# Designing a minibinder against CDKN3

The binder covered a surface of cyclin-dependent kinase inhibitor 3 (CDKN3) formed mostly by loops, where aromatic side chains lay among acidic and basic ones. The starting design, an 84-residue helical minibinder, faced it mainly with helix 1.

Target sequence: MLPKIYTVARPGPGTVSTMSHPAGGALLESKLRGLRELGVDVLVSAQTDGERVECDLVDQARTAAAVGLELVCFPIDDMTVPDVASVVEVIRPLHARYRAGAHVVFHCWAGIGRSSLLAGLLLGMDGVEPGEAWRLISAARGFRVPDTGEQEEWLARWWASRFHVEQ

Starting binder sequence: LEGLTEQEFDGFLVSYRRTKHAHPREFERLFGSEPYRSSQIMVRAMARMSPEDKEEFARLLRRASEDPALLEKVRALLDKANRQ

Folding the sequences together gives this model.
């Protein structure tokens, strides 16, 4: 069974999608192999290690490697925002991969808050204004994203100062 | 979770999050306060339900975000599934 991913409707060299966390345990390998079958190059997890235990995902990294899916983990506490400098270091190379044609999928628990923040950051690096990024992600997901006003404000602040951070 | 489609699993996660956010005290009273454990217990029970009970469970959980009294009916379906 192919996993459900929510692809942002935007022309570009690469593709950005979000999803809820994959079903764990006995189903995990088939779900991650399904992402490869859909052409996903990189899966980015915003879940914490504690969440992975609770969702039966402790084998996620090993299983991703076994099916040829690159897994990038950047834990963000649920309903919160990441440190700007740390997350930019992770997303900037992914934006370069996206510019080269990669399909990057972001997940957290339900695929609404933390994953949308990271997807919005990648789109922002590609020149998409935050309000438009939220609209595109929301339209694909079928629900209003992100989870909190703090997450919205975080992306807006990054956007406003994005050229100064590099200095 | 073999008894759930991708849409059923994803829909459950969204409805669970929305309803717990909308009515945290009532939700915790009926289903516990653990961040994710209760969701895994619920989804495993849902996977064991008949197609008719799964549909009703999903509908009640989704609507409970607007009407928390429906959470008692959600609990009743969970209890039914656990008696199997």
């Amino acid at each position: 069974m192919l996993p459900k991913i929510y692809t942002v409707a935007r022309p570009g060299p690469g593709t950005v999608s979000t999803m809820s966390h994959p079903a764990g345990g006995a189903l995990l390998e088939s779900k991650l192999r399904g992402l490869r079958e859909l052409g996903v190059d990189v899966l980015v997890s915003a879940q914490t290690d504690g969440e992975r235990v609770e969702c039966d995902l402790v084998d996620q990294a090993r299983t991703a490697a076994a099916v040829g899916l690159e897994l990038v983990c950047f834990p963000i506490d649920d309903m919160t925002v990441p440190d700007v400098a740390s997350v930019v270091e992770v997303i900037r190379p992914l934006h370069a991969r996206y510019r080269a044609g990669a399909h990057v999928v972001f997940h957290c628990w339900a695929g609404i808050g933390r994953s949308s923040l990271l997807a919005g950051l990648l789109l922002g690096m590609d020149g998409v204004e935050p309000g438009e990024a939220w609209r595109l992600i929301s339209a694909a997901r079928g629900f209003r994203v992100p989870d909190t006003g703090e997450q919205e404000e975080w992306l807006a602040r990054w956007w406003a100062s994005r050229f100064h951070v590099e200095q | 979770l073999e008894g759930l489609t991708e849409q059923e699993f994803d829909g459950f996660l969204v409805s669970y999050r929305r309803t717990k956010h909308a009515h945290p005290r009532e939700f915790e009273r009926l289903f516990g306060s653990e961040p994710y454990r209760s969701s895994q217990i619920m989804v495993r029970a849902m996977a064991r339900m008949s197609p008719e009970d799964k549909e009703e469970f999903a509908r009640l959980l989704r609507r409970a975000s607007e009407d928390p009294a429906l959470l008692e009916k959600v609990r009743a379906l969970l209890d039914k599934a656990n008696r199997q």

All structures and changes in binding described here were computed, and none was checked by experiment. Each round mutated the parent sequence, meaning the best design up to that point, and was compared with it. Mutations always refer to the binder.

## Round 1: L1A/D10N/R37I

L1A/D10N/R37I sharply decreased predicted affinity, and the variant could not be placed reliably on the target. In the parent, D10 in helix 1 hydrogen-bonded to target Y6 and S20 and formed a salt bridge with target R141, whereas the binder's loop residues L1 and R37 only grazed the surface. Losing the aspartate's charge was a plausible cause, although the mutations were not separated.

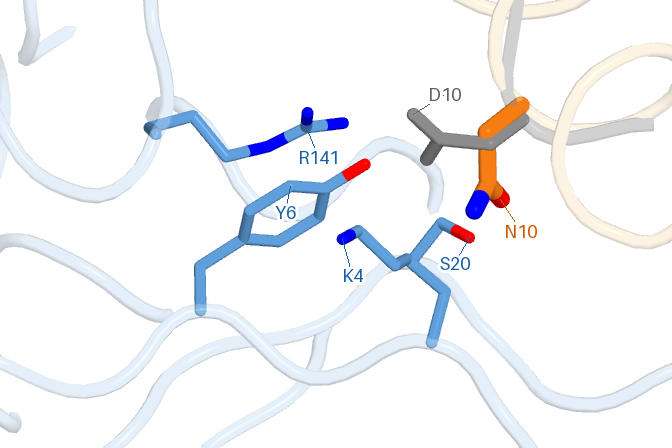
D10N laid onto the parent's pose near target K4, Y6, S20 and R141, with the old side chain gray, the new one orange and target residues blue. In every panel, a dashed line is a polar contact in that particular model; the discussion ignores those that don't recur across predictions.

## Round 2: F9Y

F9Y was predicted to weaken binding. The phenylalanine in helix 1 had rested against target H21 and A23. Tyrosine traded that packing for a hydrogen bond to the same histidine, and binder E6 lost its packing on target P3 and K31. The new bond apparently did not make up for these losses.

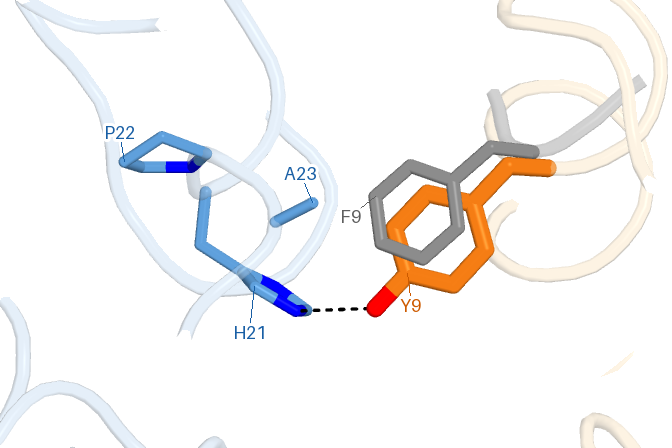
F9Y beside target H21, P22 and A23.

## Round 3: E2Q/D10E/R37I

The E2Q/D10E/R37I variant was predicted to bind much more weakly. Glutamate at position 10 kept the contacts with target Y6 and R141 but lost the hydrogen bond to target S20, perhaps because it was too long. Both loop mutations removed marginal contacts, and binder E6, R18 and Y36 lost interactions too. No single mutation could be blamed.

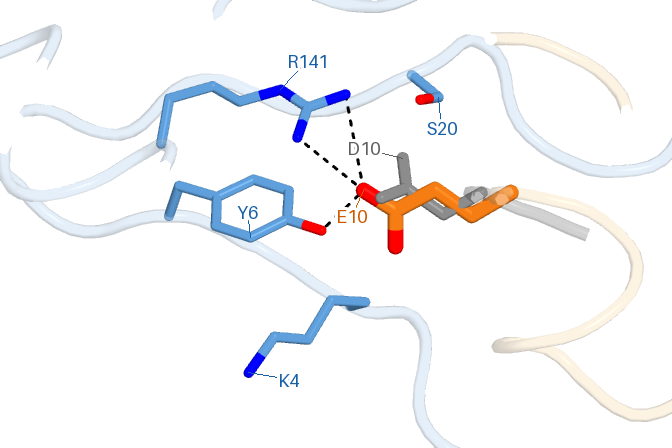
D10E with target K4, Y6, S20 and R141.

## Round 4: L13A

Predicted affinity decreased with L13A. Leucine in helix 1 had packed against both H21 and W109 of the target, but alanine reached only W109. Binder F9 and F12 gained packing on that tryptophan, while binder D10 lost its hydrogen bond to target S20. The smaller side chain may have let the helix settle differently, at a cost to its neighbors.

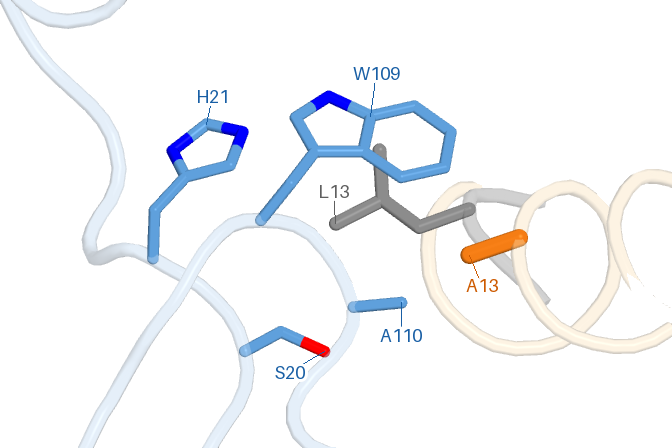
L13A among target S20, H21, W109 and A110.

## Round 5: R62E

R62E left predicted affinity essentially unchanged, and the parent sequence was retained. This helix 4 position made no lasting contact with the target as either arginine or glutamate, which probably explained why reversing its charge mattered so little.

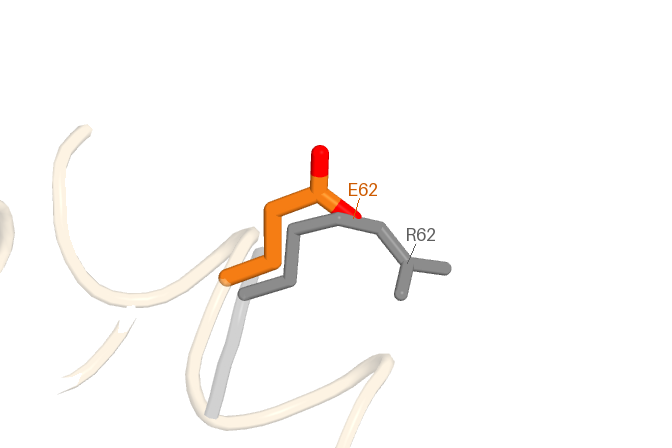
R62E, with no target residue close enough to draw.

## Round 6: L13Y

L13Y was predicted to weaken binding greatly, and no dependable model of the complex emerged. The space leucine occupied against target H21 and W109 may have been too tight for a large ring with a polar tip. Together with L13A, this suggested a site suited to a medium-sized hydrophobic side chain.

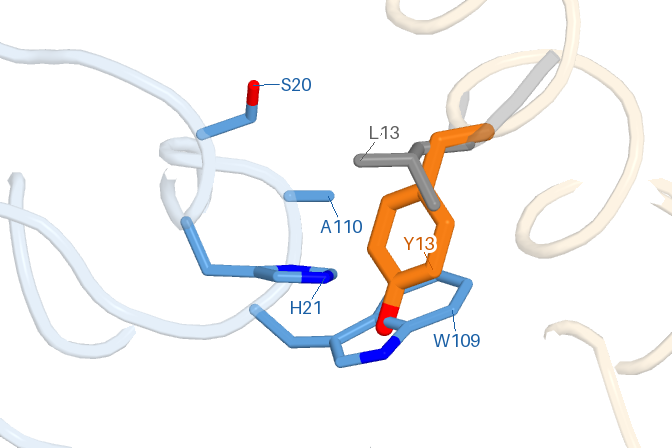
L13Y laid onto the parent's pose, near target S20, H21, W109 and A110.

## Round 7: E6Q

With E6Q, predicted affinity decreased steeply. The glutamate in helix 1 had packed on target P3 and K31 and formed a salt bridge with that lysine. Glutamine, similar in size but neutral, lay against target K4 instead, and binder D10 lost its own salt bridge to target R141. The charge at position 6 therefore seemed to help hold this end of the helix in place.

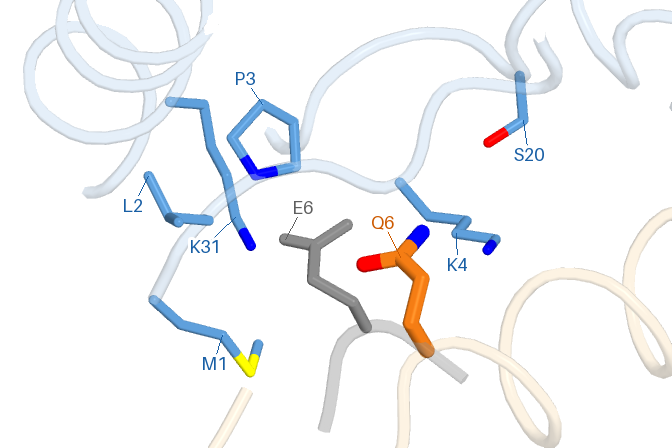
E6Q with target M1, L2, P3, K4, S20 and K31.

## Round 8: M46Y

The M46Y variant was predicted to bind about as tightly as the parent sequence and was not adopted. Neither methionine nor tyrosine at this helix 3 position engaged the target consistently, so the added ring had no evident partner.

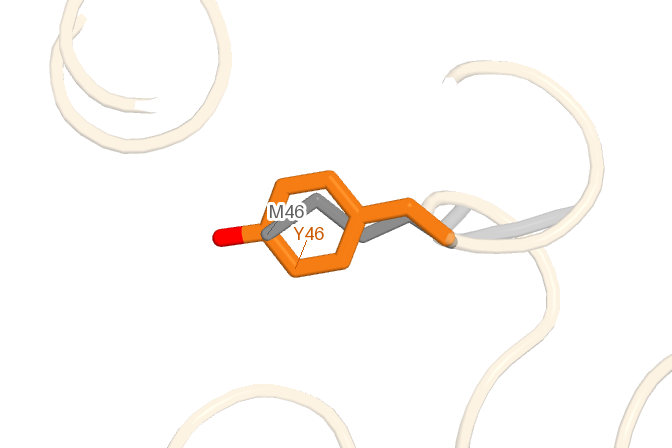
M46Y, with no target residue within drawing range.

## Round 9: L1M/E6Q/D10I

L1M/E6Q/D10I brought a large decrease in predicted affinity and left the binder's position uncertain. It removed the acids that had paired with target K31 and R141, and put a hydrophobic isoleucine where aspartate had made hydrogen bonds. E6Q had been very costly alone, so the contributions of D10I and the peripheral L1M could not be judged.

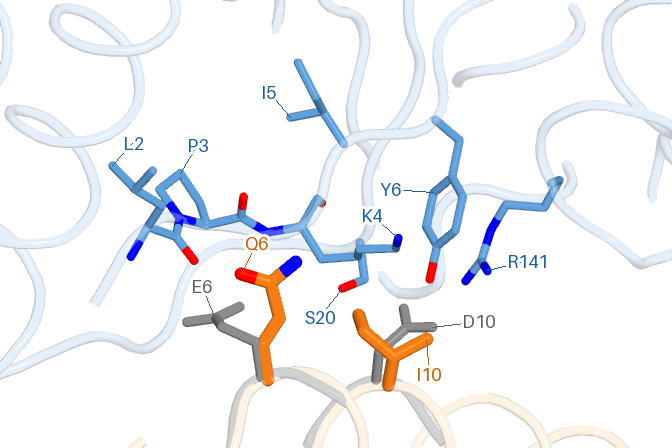
E6Q and D10I laid onto the parent's pose, near target L2, P3, K4, I5, Y6, S20 and R141.

## Round 10: F9R

F9R was predicted to strengthen binding, and the variant became the parent sequence. Arginine kept phenylalanine's packing on target A23 and hydrogen-bonded to both the side chain and the backbone of target H21. Elsewhere, binder Q40 gained a hydrogen bond to that histidine, and binder R37 engaged target E54. Arginine's flexible stem and polar tip probably let it pack and hydrogen-bond at once, which tyrosine had not managed.

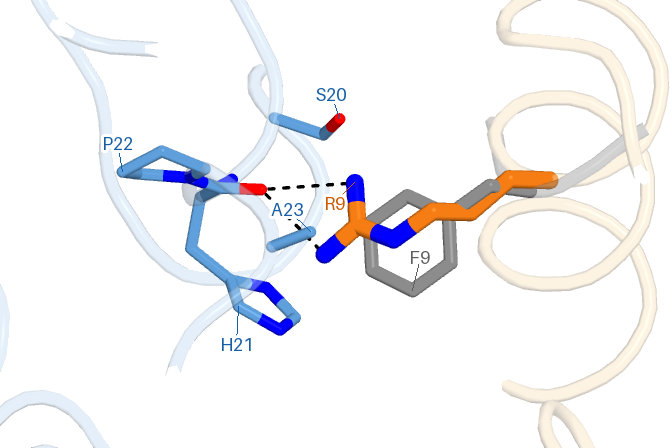
F9R beside target S20, H21, P22 and A23.

## Round 11: Y16A/S39R/R44M

The Y16A/S39R/R44M variant was predicted to bind far more weakly than the new parent. Alanine at position 16 in helix 1 lost tyrosine's packing on target W109. In helix 3, arginine at position 39 still touched that tryptophan, as serine had, while methionine at position 44 gave up a salt bridge to target D56. Either loss could have mattered, as could the extra bulk at position 39.

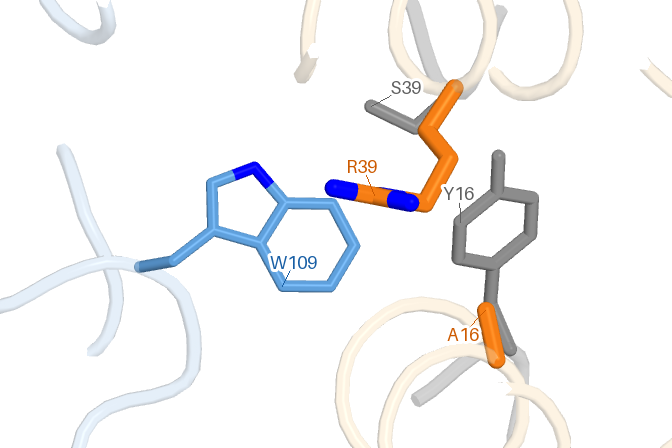
S39R and Y16A around target W109.

## Round 12: R17H

R17H made little difference to predicted affinity and was not kept at this stage. Arginine in helix 1 had packed on target W109 and I112 and formed a salt bridge with target D147. Histidine packed on target W109, A110 and D147 and hydrogen-bonded to the aspartate. The two arrangements appeared roughly equivalent, suggesting that a full positive charge was dispensable here.

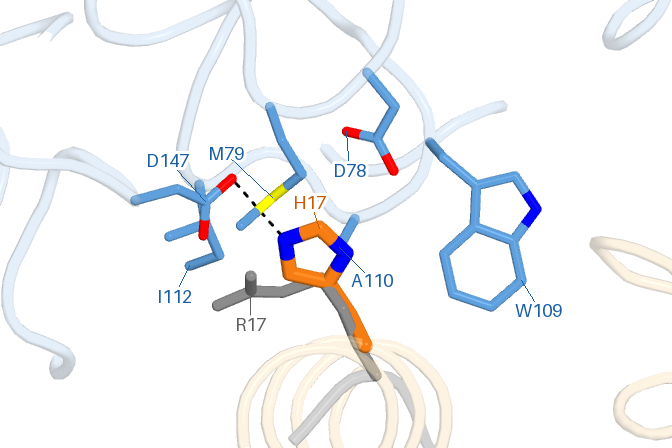
R17H among target D78, M79, W109, A110, I112 and D147.

## Round 13: D10S

D10S was predicted to weaken binding substantially. Serine still hydrogen-bonded to target Y6 and S20, but its link to target R141 was a hydrogen bond in place of a salt bridge. Binder Y36 also lost a hydrogen bond to target E51. This single mutation gave the clearest sign that position 10 benefited from a negative charge.

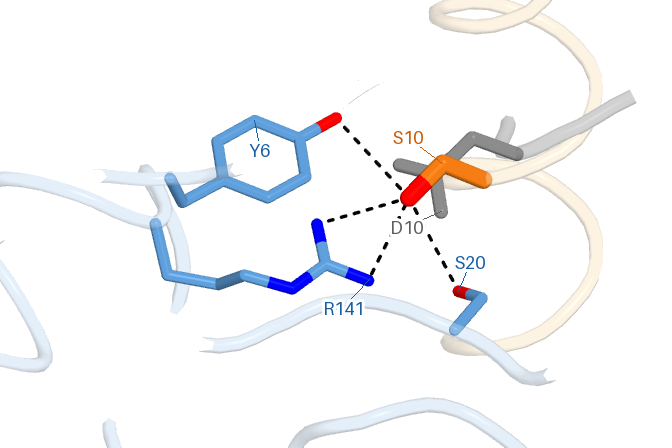
D10S with target Y6, S20 and R141.

## Round 14: R17H/S33G/S39A

Predicted affinity increased with R17H/S33G/S39A, and all three mutations entered the parent sequence. Binder H17 made the same contacts as in round 12, and A39 packed on target W109, as serine had. Loop position 33 stayed clear of the target, while binder Y36 lost its contacts with target E51 and E54.

The contacts did not explain the gain. Alanine might have suited the helix and the tryptophan better, or glycine might have relaxed the loop. Since R17H alone had been neutral, the benefit presumably involved one or both of these, possibly in combination with the histidine.

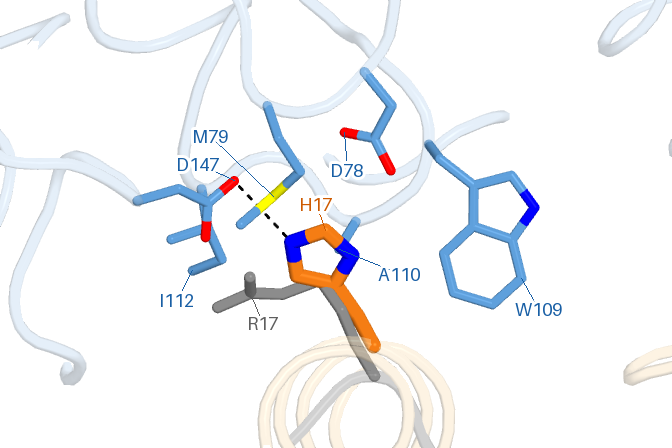
R17H in the triple mutant, with target D78, M79, W109, A110, I112 and D147.

## Round 15: E8Q/T19A/I41G

E8Q/T19A/I41G decreased predicted affinity, so the parent sequence stood. None of these positions touched the target steadily before or after mutation. Even so, binder E6 lost packing on target M1 and P3, and binder R9 left target A23 while gaining a hydrogen bond to target S20. The effect was probably indirect, perhaps because glycine loosened helix 3.

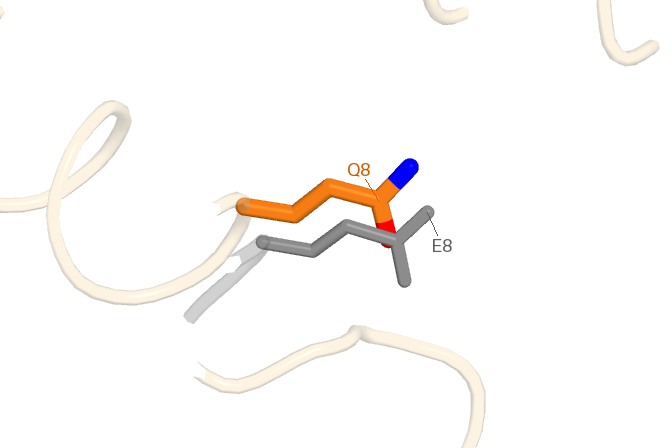
E8Q, with no target residue near enough to show.

## The final design

The best design came from round 14 and carried F9R/R17H/S33G/S39A. It was predicted to bind much more tightly than the starting design, with a confidently modelled interface.

Final binder sequence: LEGLTEQERDGFLVSYHRTKHAHPREFERLFGGEPYRSAQIMVRAMARMSPEDKEEFARLLRRASEDPALLEKVRALLDKANRQ

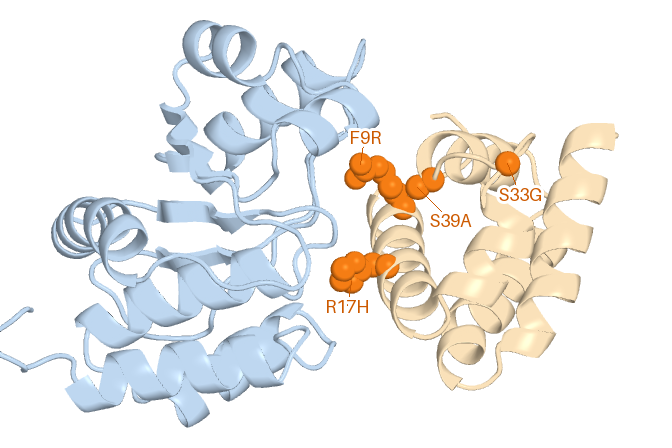
The final complex, with the target pale blue, the binder pale orange and side chains that differ from the start shown as orange spheres.

## What the predictions favored against CDKN3

Helix 1 carried most of the interface. The predictions favored acids at binder positions 6 and 10: glutamate against target K31, and aspartate against target Y6, S20 and R141. At position 9 they preferred arginine, which hydrogen-bonded to target H21 while packing on target A23.

Around target W109, the best design used leucine at position 13, tyrosine at 16 and alanine at 39, although the last two positions were never tested alone. Position 17 accepted arginine or histidine as a partner for target D147. Binder V14 packed on target I112 and F143, and the binder's own H21 contacted target D78 and M79, but neither was varied.

The changes to avoid were neutralizing either acid, placing tyrosine at position 9, and making position 13 much smaller or larger. Single mutations away from the interface offered no predicted gain, and a combination of them could still carry a cost.